Q: What is the target?

A: It is a thiamine phosphate synthase/TenI domain-containing protein from Prevotella sp. P2-180, or possibly one domain of it.

Q: The target sequence is: MLVNRLFESGVDRVHIRKPGASSDEHRRLIEEIDSKWHERLSLHDCHELALEYGCGIHLNGRNPNPPSSTGEAPVVLSASCHSLTEVELRKQTCDYVFLSPVFDSISKQGYRSAFSAYDIRKAAQSGIIDSRVIALGGISLDNLELVNNMGFAGAAMLGEVWKNVTLFCRSLRQTHLGRTTATPWR

The starting minibinder, 67 residues long, is: DLELIVVREFPDDEESRETNAEASELFWEMAAIAYELENGDGEDAAELRRRLEDLAERYQAVLRRRQ

The predicted pose of the binder on its target:
Amino acid sequence: MLVNRLFESGVDRVHIRKPGASSDEHRRLIEEIDSKWHERLSLHDCHELALEYGCGIHLNGRNPNPPSSTGEAPVVLSASCHSLTEVELRKQTCDYVFLSPVFDSISKQGYRSAFSAYDIRKAAQSGIIDSRVIALGGISLDNLELVNNMGFAGAAMLGEVWKNVTLFCRSLRQTHLGRTTATPWR
Amino acid sequence: DLELIVVREFPDDEESRETNAEASELFWEMAAIAYELENGDGEDAAELRRRLEDLAERYQAVLRRRQ
């Protein structure tokens, strides 16, 4: 099971996003994942199912509000933010948020951010970007140190980078935050 | 169809927070000098390059301690 391998390789959390899939499809996927990892899962859809399995909930445009009918709180609540103003607001009710896109694309010709370097620096200095803010968008194992230096609490990477899962897991196990030799200009 | 977003958290213990803050300060200072070298009028380029080299050396020293 791919998700079990990701956790065994040092991934801290996995978000599951499959719009349009049934509750039964989501259930089958969760049950293939070792139950010890369920609290480190976050569901983007089928939020009541997340409550049933003790998973986190991620708010998005399709599901913008936490389930209110049960009164139960998820083990972790998170949301996507596309501006620093949104980060300030969403942090008040979420355990963490994604700020995206930090990089518009991964390219050897250069990075383009939806946010200026000045704005990110000021946000980190003022505490808008803090322990609850995870960077998303254009991030890979190659630029994790850059993301750390920008002041984010962590980095999120999209699933298409896992098309070669064995290589990704090997690379992840070899990535020691604080042992990287990457230069600041790469 | 199925998307997996993986999250990697950076170390957050007291020692890591101190070295991360030091690295971040050096990183942003180097970025500012690099921007000035590329977009400035070139008047202080030699001095800016010397400062950048000094900062880069200090930055690598922090990275080595960060383990």
């Amino acid at each position: 099971m791919l998700v079990n391998r990701l956790f065994e390789s040092g991934v801290d959390r996995v978000h599951i996003r499959k719009p349009g899939a049934s509750s039964d499809e989501h259930r089958r996927l969760i049950e293939e994942i070792d139950s010890k990892w369920h609290e480190r899962l976050s569901l983007h859809d089928c939020h009541e199912l997340a409550l049933e399995y003790g998973c986190g909930i991620h708010l998005n445009g399709r599901n913008p509000n936490p389930p209110s009918s049960t009164g139960e709180a998820p083990v972790v609540l998170s949301a996507s933010c596309h501006s620093l103003t949104e980060v300030e607001l969403r942090k008040q009710t979420c355990d963490y948020v994604f700020l995206s896109p930090v990089f518009d694309s991964i390219s050897k010709q250069g990075y383009r951010s939806a946010f200026s370097a000045y704005d990110i620096r000021k946000a980190a200095q003022s505490g808008i970007i803090d322990s609850r803010v995870i960077a998303l968008g254009g991030i890979s194992l190659d630029n994790l140190e850059l993301v750390n230096n920008m002041g984010f609490a962590g980095a999120a990477m999209l699933g298409e980078v896992w098309k070669n899962v064995t290589l990704f897991c090997r690379s992840l196990r070899q990535t020691h935050l604080g042992r990287t030799t990457a230069t600041p200009w790469r | 169809d199925l998307e997996l977003i993986v999250v990697r958290e950076f170390p957050d213990d007291e020692e890591s927070r101190e070295t991360n803050a030091e690295a971040s300060e050096l990183f942003w200072e180097m970025a500012a000098i690099a921007y000035e070298l590329e977009n400035g009028d070139g008047e202080d380029a030699a001095e800016l390059r010397r400062r950048l080299e000094d900062l880069a050396e200090r930055y690598q020293a922090v990275l080595r301690r960060r383990q």

Where do they meet?

A: The binder's strand pairs with target backbone on both sides, along Asp12 to Arg17 and Ala153 to Gly159. Its helices cover a neighboring surface that includes target Ile120, Glu145, Asn149 and Met150. All structures here are models of the complex, and all binding outcomes are predictions drawn from them, not measurements.

Q: What happens with the binder substitutions Arg8 to His, Phe10 to Leu and Ala34 to Lys?

A: The variant underperforms in silico, so the starting design remains the incumbent, the best so far. His8 gains a hydrogen bond to target Asp12 but gives up Thr175 and Leu177. Leu10 loses the ring's contacts with target Leu144, Phe152 and Leu177, and Lys34 only grazes target Gly110. No single substitution can be blamed.

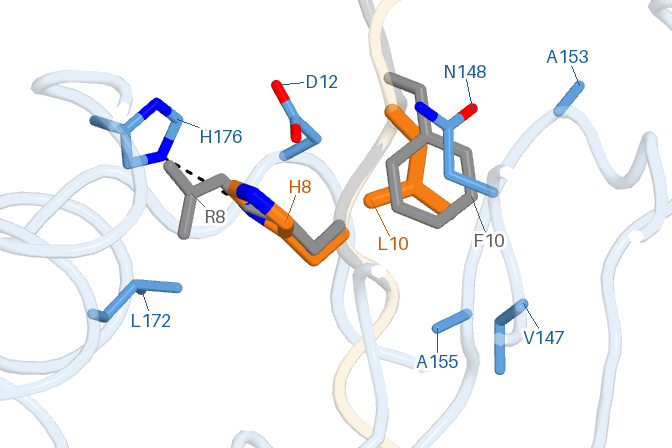
Phe10 to Leu and Arg8 to His, with old side chains gray, new ones orange, and target residues including Asp12, Val147 and Leu172 blue. In every panel, a dashed line is a polar contact in that particular model; the description keeps to bonds found in a majority of the models.

Q: What about Phe10 to Asn, Met30 to Asn and Arg66 to His?

A: Together they are computed to be about neutral. Asn10 trades hydrophobic packing for hydrogen bonds to target Asn148 and the Phe152 backbone. Position 30 leaves target Trp185, and position 66 loses its salt bridge to target Glu145. The new hydrogen bonds may offset those losses.

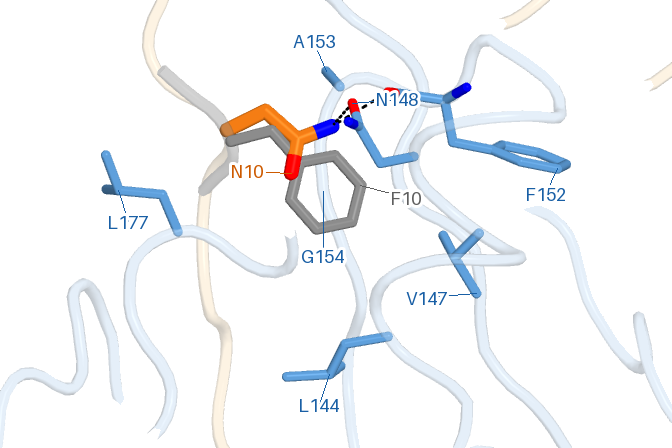
Phe10 to Asn among target residues including Leu144, Asn148 and Phe152.

Q: And Glu3 to Leu, Val7 to Ile and Arg66 to Tyr?

A: This set is expected to hurt badly. In the incumbent, Glu3 and Arg66 form salt bridges with target Arg17 and Glu145, which uncharged replacements cannot make. That may contribute, but the variant cannot be placed reliably on the target, so its contacts are unknown.

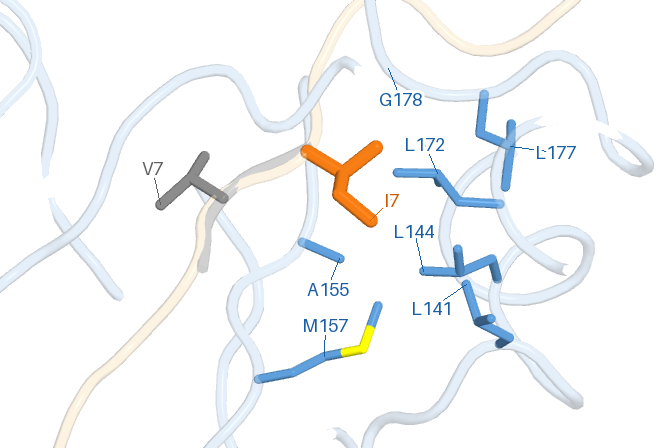
Val7 to Ile, shown with target Ala155, Met157 and Leu172.

Q: How do Glu3 to Pro, Phe10 to Leu and Trp28 to Tyr fare?

A: They are computed to be unfavorable, and the modeled arrangement is too uncertain to read. Proline lacks the charge and backbone NH of Glu3, so it might disturb pairing with target Arg17. The other substitutions shrink side chains that rest on hydrophobic surface, including target Ile120 and Met150 beneath Trp28.

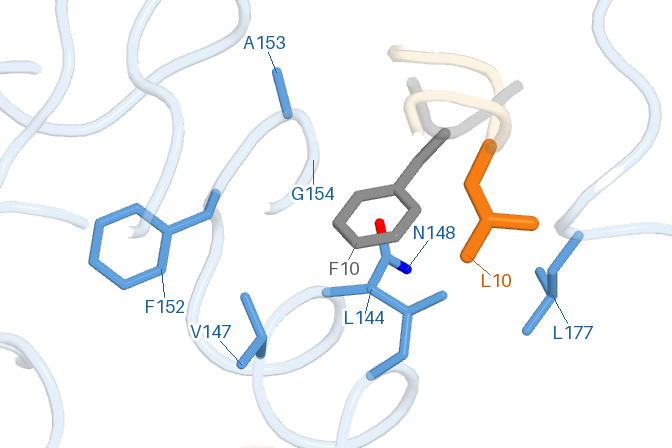
Phe10 to Leu, shown with target Leu144, Phe152 and Leu177.

Q: What comes of Val6 to Leu with Val7 to Ile?

A: Little change is expected. Both keep their backbone hydrogen bonds. Binder Leu6 exchanges packing against target Met157 and Trp162 for Val14 and Phe168, while Ile7 adds target Tyr96 and Ala156. Slightly larger aliphatic groups seem to fit, but the incumbent stays.

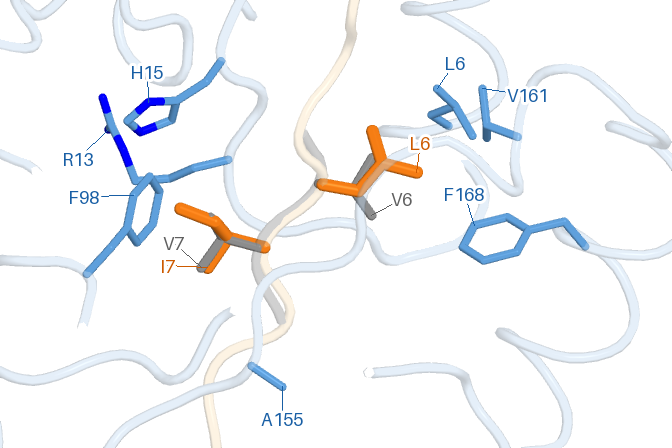
Val6 to Leu and Val7 to Ile near target Leu6, Phe98 and Phe168.

Q: And Val6 to Leu with Glu9 to Arg?

A: This variant outperforms the start in silico and becomes the incumbent. Glu9 puts a negative charge beside target Asp12. Arg9 removes that mismatch, lies against target Ala182 and Trp185, and hydrogen-bonds to the target's Thr183 backbone. Binder Leu6 again reaches target Val14 and Phe168. The charge reversal is a plausible cause, though it is not tested alone.

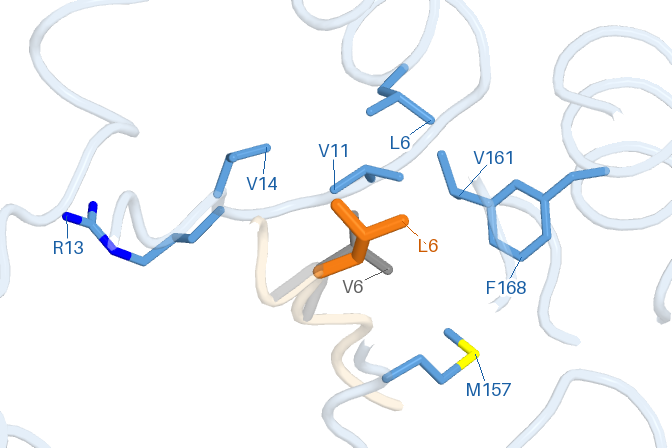
Val6 to Leu near target Val14, Met157 and Phe168.

Q: On that new base, what do Val7 to Ile and Leu63 to Val do?

A: The pair performs about level in silico and is not kept. Ile7 adds target His15 and Tyr96 to valine's contacts, while the shorter Val63 nearly loses touch with target Glu145.

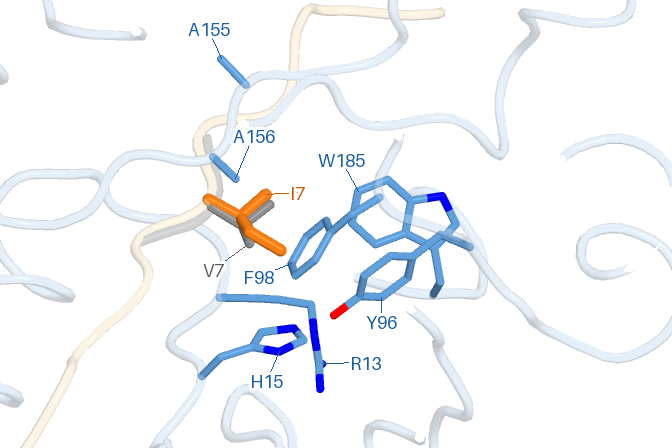
Val7 to Ile beside target His15, Tyr96 and Phe98.

Q: What if Val7 to Ile comes with Arg8 to Val?

A: That is expected to make little difference, so the incumbent stands. Val8 gives up arginine's hydrogen bonds to the backbone of target Leu177 and Gly178, and settles against target Met157 and Leu172. Ile7 spreads as far as target Ile134. Polar losses and hydrophobic gains may balance.

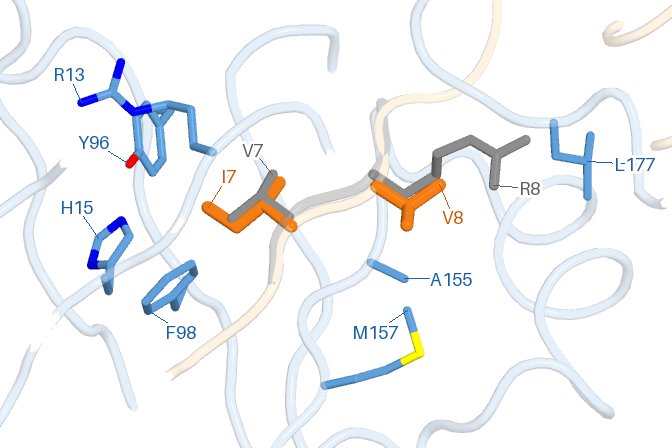
Arg8 to Val and Val7 to Ile with target Tyr96, Phe98 and Met157.

Q: How about Arg8 to Val, Tyr59 to Trp and Leu63 to Val?

A: The combination is computed to be strongly favorable, and all three carry forward. Val8 again meets target Met157 and Leu172. Trp59 keeps a hydrogen bond to target Asn149 and replaces tyrosine's hydrogen bond to target Glu145 with packing, while Val63 also contacts Glu145. Elsewhere, binder Asp12 gains a salt bridge to target Arg179.

Both valines appear in earlier neutral variants, which points toward Trp59 or cooperation among the three. Perhaps the smaller residue at 63 makes room for the larger ring one helical turn away.

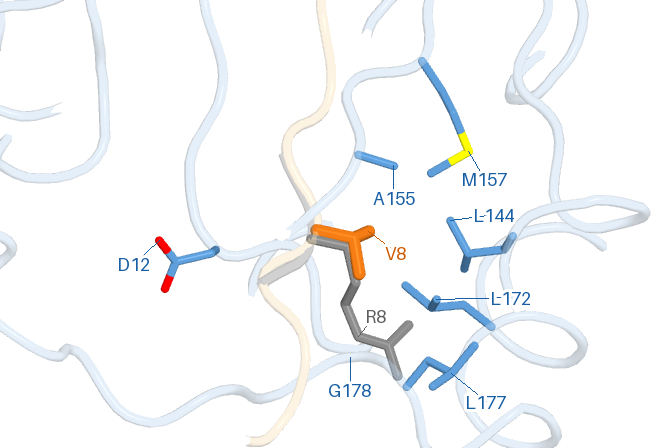
Arg8 to Val near target Met157, Leu172 and Leu177.

Q: What do Asp1 to Gly and Glu47 to Ala bring?

A: They are expected to help, and this variant takes over as incumbent. Their own contacts do not explain it: position 1 only brushes the target before and after, and position 47 has no lasting contact. Elsewhere, binder Arg9 gains a salt bridge to target Asp12, and binder Ile5 and Leu6 pick up target Phe98 and Val161, respectively.

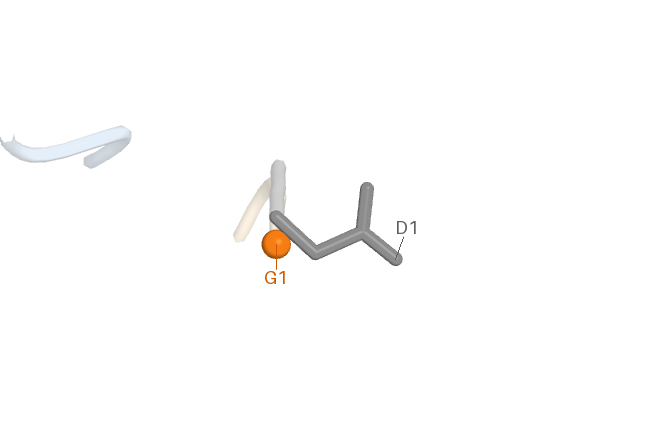
Asp1 to Gly, with no target residue close enough to draw.

Q: And Val7 to Ile with Glu14 to Pro?

A: In silico, it underperforms. Ile7 adds target His15, Tyr96 and Ala156, and position 14 stays off the interface. Binder Arg9 and Asn20 lose hydrogen bonds to the backbone of target Arg179 and Asn148. Since Ile7 occurs in several neutral variants, proline may be perturbing the first helix and the loop before it.

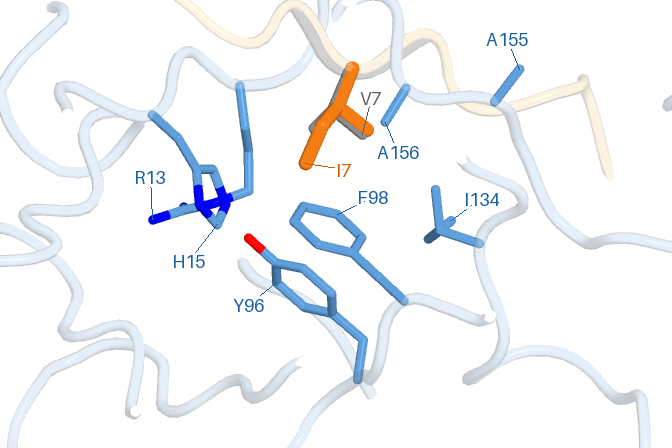
Val7 to Ile beside target His15, Tyr96 and Ala156.

Q: What follows from Leu6 to Phe, Arg9 to Gln and Ala34 to Arg?

A: These are expected to hurt. Phe6 loses leucine's contact with target Phe168. Gln9 loses the salt bridge to target Asp12 and the backbone pairing with target Arg179, while Arg34 finds no stable partner. Either the lost charge or a poorer fit at position 6 could be responsible.

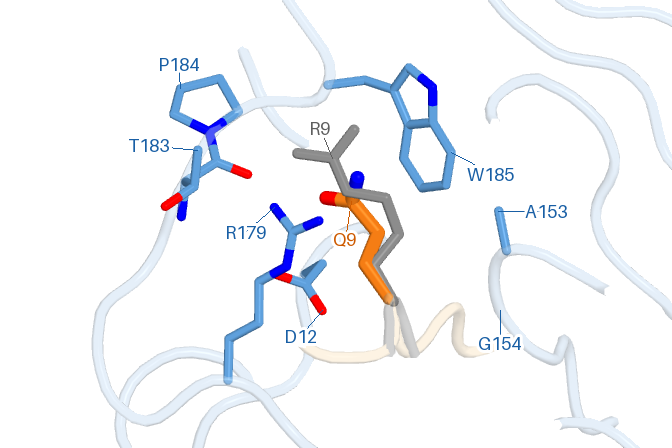
Arg9 to Gln near target Asp12, Arg179 and Trp185.

Q: How does Val7 to Ile do with Arg17 to Met?

A: It roughly matches the incumbent in silico and is set aside. Ile7 reaches target His15, Tyr96 and Ile134, but binder Ile5 slips off target Phe98. Binder position 17 does not engage the target with either side chain.

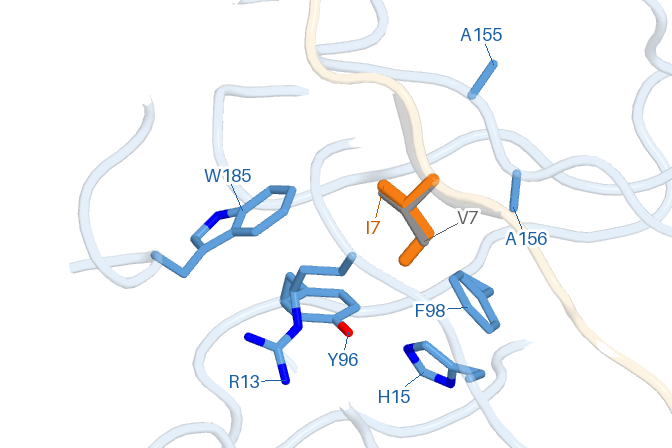
Val7 to Ile beside target Arg13, Tyr96 and Phe98.

Q: What about Glu18 to Arg and Ala34 to Ile?

A: The computed effect is neutral, and neither is retained. Neither helix position holds a contact with the target before or after, which may be why such different chemistry is tolerated.

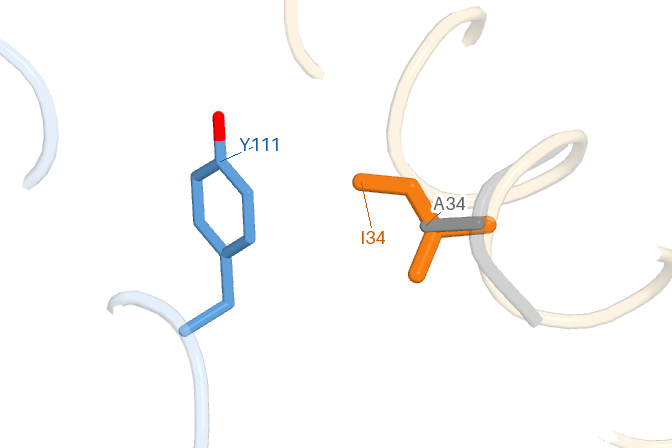
Ala34 to Ile, shown with target Tyr111.

Q: And Val7 to Ile, Arg17 to Met and Glu43 to Ser?

A: No real change is expected, so the incumbent remains. Ile7 again widens its footprint around target Phe98 with no evident benefit. Met17 and the loop residue Ser43 stay out of the interface, like the residues they replace.

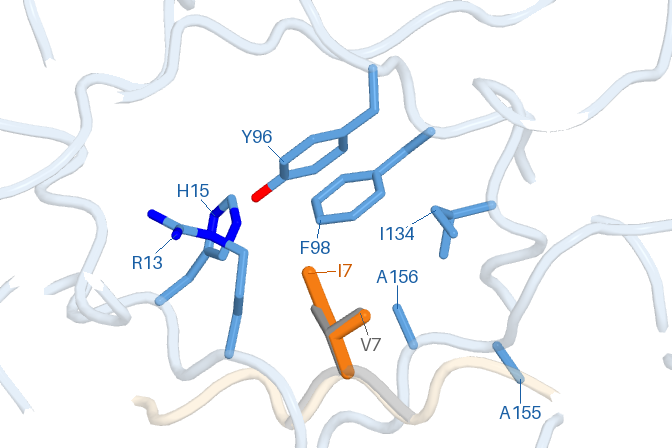
Val7 to Ile beside target Tyr96, Phe98 and Ile134.

Q: What happens with Leu6 to Val and Arg9 to Phe?

A: The pair is computed to be unfavorable. Val6 trades target Val14 and Val161 for Val11 and Met157. Phe9 leaves target Arg179 and Trp185 for Arg13, Tyr96 and Ile134, and cannot form a salt bridge with target Asp12. The bridge from binder Asp12 to target Arg179 also disappears. Lost charge pairing may matter, though position 6 changes too.

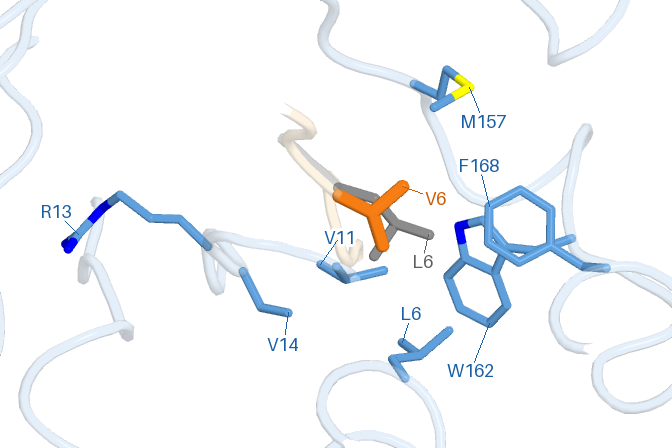
Leu6 to Val near target Val11, Val14 and Met157.

Q: How do Leu26 to Tyr and Ala46 to Glu compare?

A: They are expected neither to help nor to hurt, and are not adopted. Both helix positions lack persistent target contacts, and the interface is unchanged.

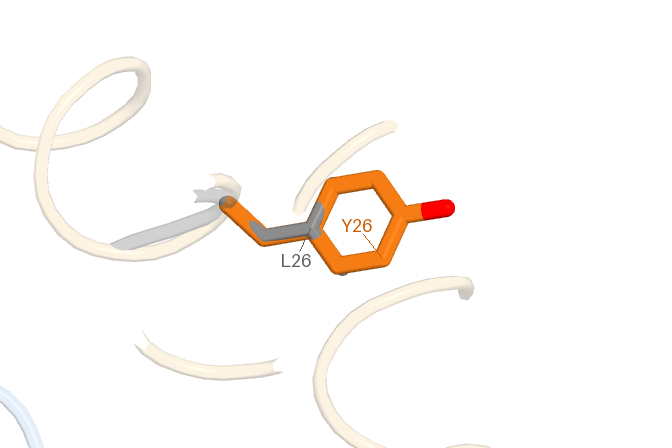
Leu26 to Tyr, with no target residue near enough to show.

Q: And Val7 to Ile with Gln60 to Leu?

A: This variant is on par in silico, leaving the incumbent in place. Ile7 adds target His15 and Ala156, while binder Ile5 loses target Phe98. Position 60 has no regular partner on the target either way.

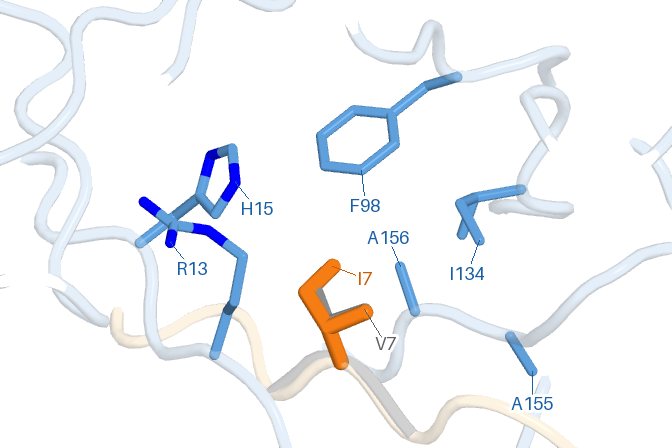
Val7 to Ile beside target His15, Phe98 and Ala156.

Q: Which design comes out best overall?

A: The one carrying Asp1 to Gly, Val6 to Leu, Arg8 to Val, Glu9 to Arg, Glu47 to Ala, Tyr59 to Trp and Leu63 to Val. It far outperforms the start in silico, with a confidently predicted interface.

Its sequence is: GLELILVVRFPDDEESRETNAEASELFWEMAAIAYELENGDGEDAAALRRRLEDLAERWQAVVRRRQ

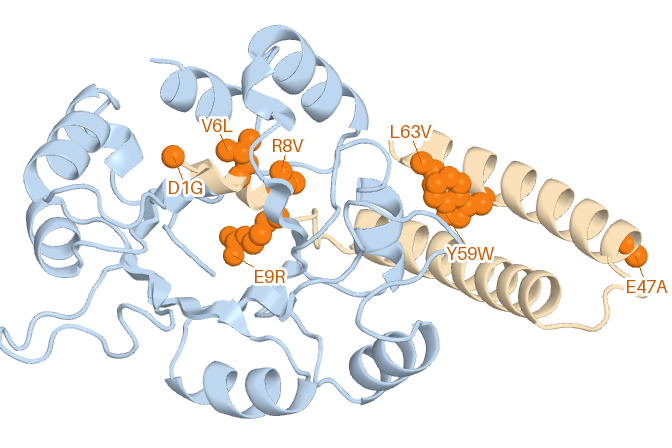
The final complex, with the target pale blue, the binder pale orange and side chains that differ from the start as orange spheres.

Q: What does this target want from a binder?

A: The predictions favor a strand paired with target backbone on both edges, with aliphatic side chains at binder positions 4 to 8. These include leucine at 6, against target Val14, Val161 and Phe168, and valine at 8, against target Met157 and Leu172. Valine suffices at 7, where isoleucine's extra contacts bring no evident gain. Complementary charges flank this stretch: binder Glu3 meets target Arg17, binder Arg9 meets target Asp12, and binder Asp12 meets target Arg179.

Beyond the strand, the favored design lays its aromatic Phe10, Phe27 and Trp28 over the target's surface around Val147, Leu146 and Met150. Its Trp59, Val63 and Arg66 gather at target Glu145, while its Asn20 and Ser24 hydrogen-bond around target Asn149.

The predictions argue against replacing binder Glu3 or Arg9, putting leucine at 10, or introducing proline at 3 or 14, although each warning rests on variants with several substitutions.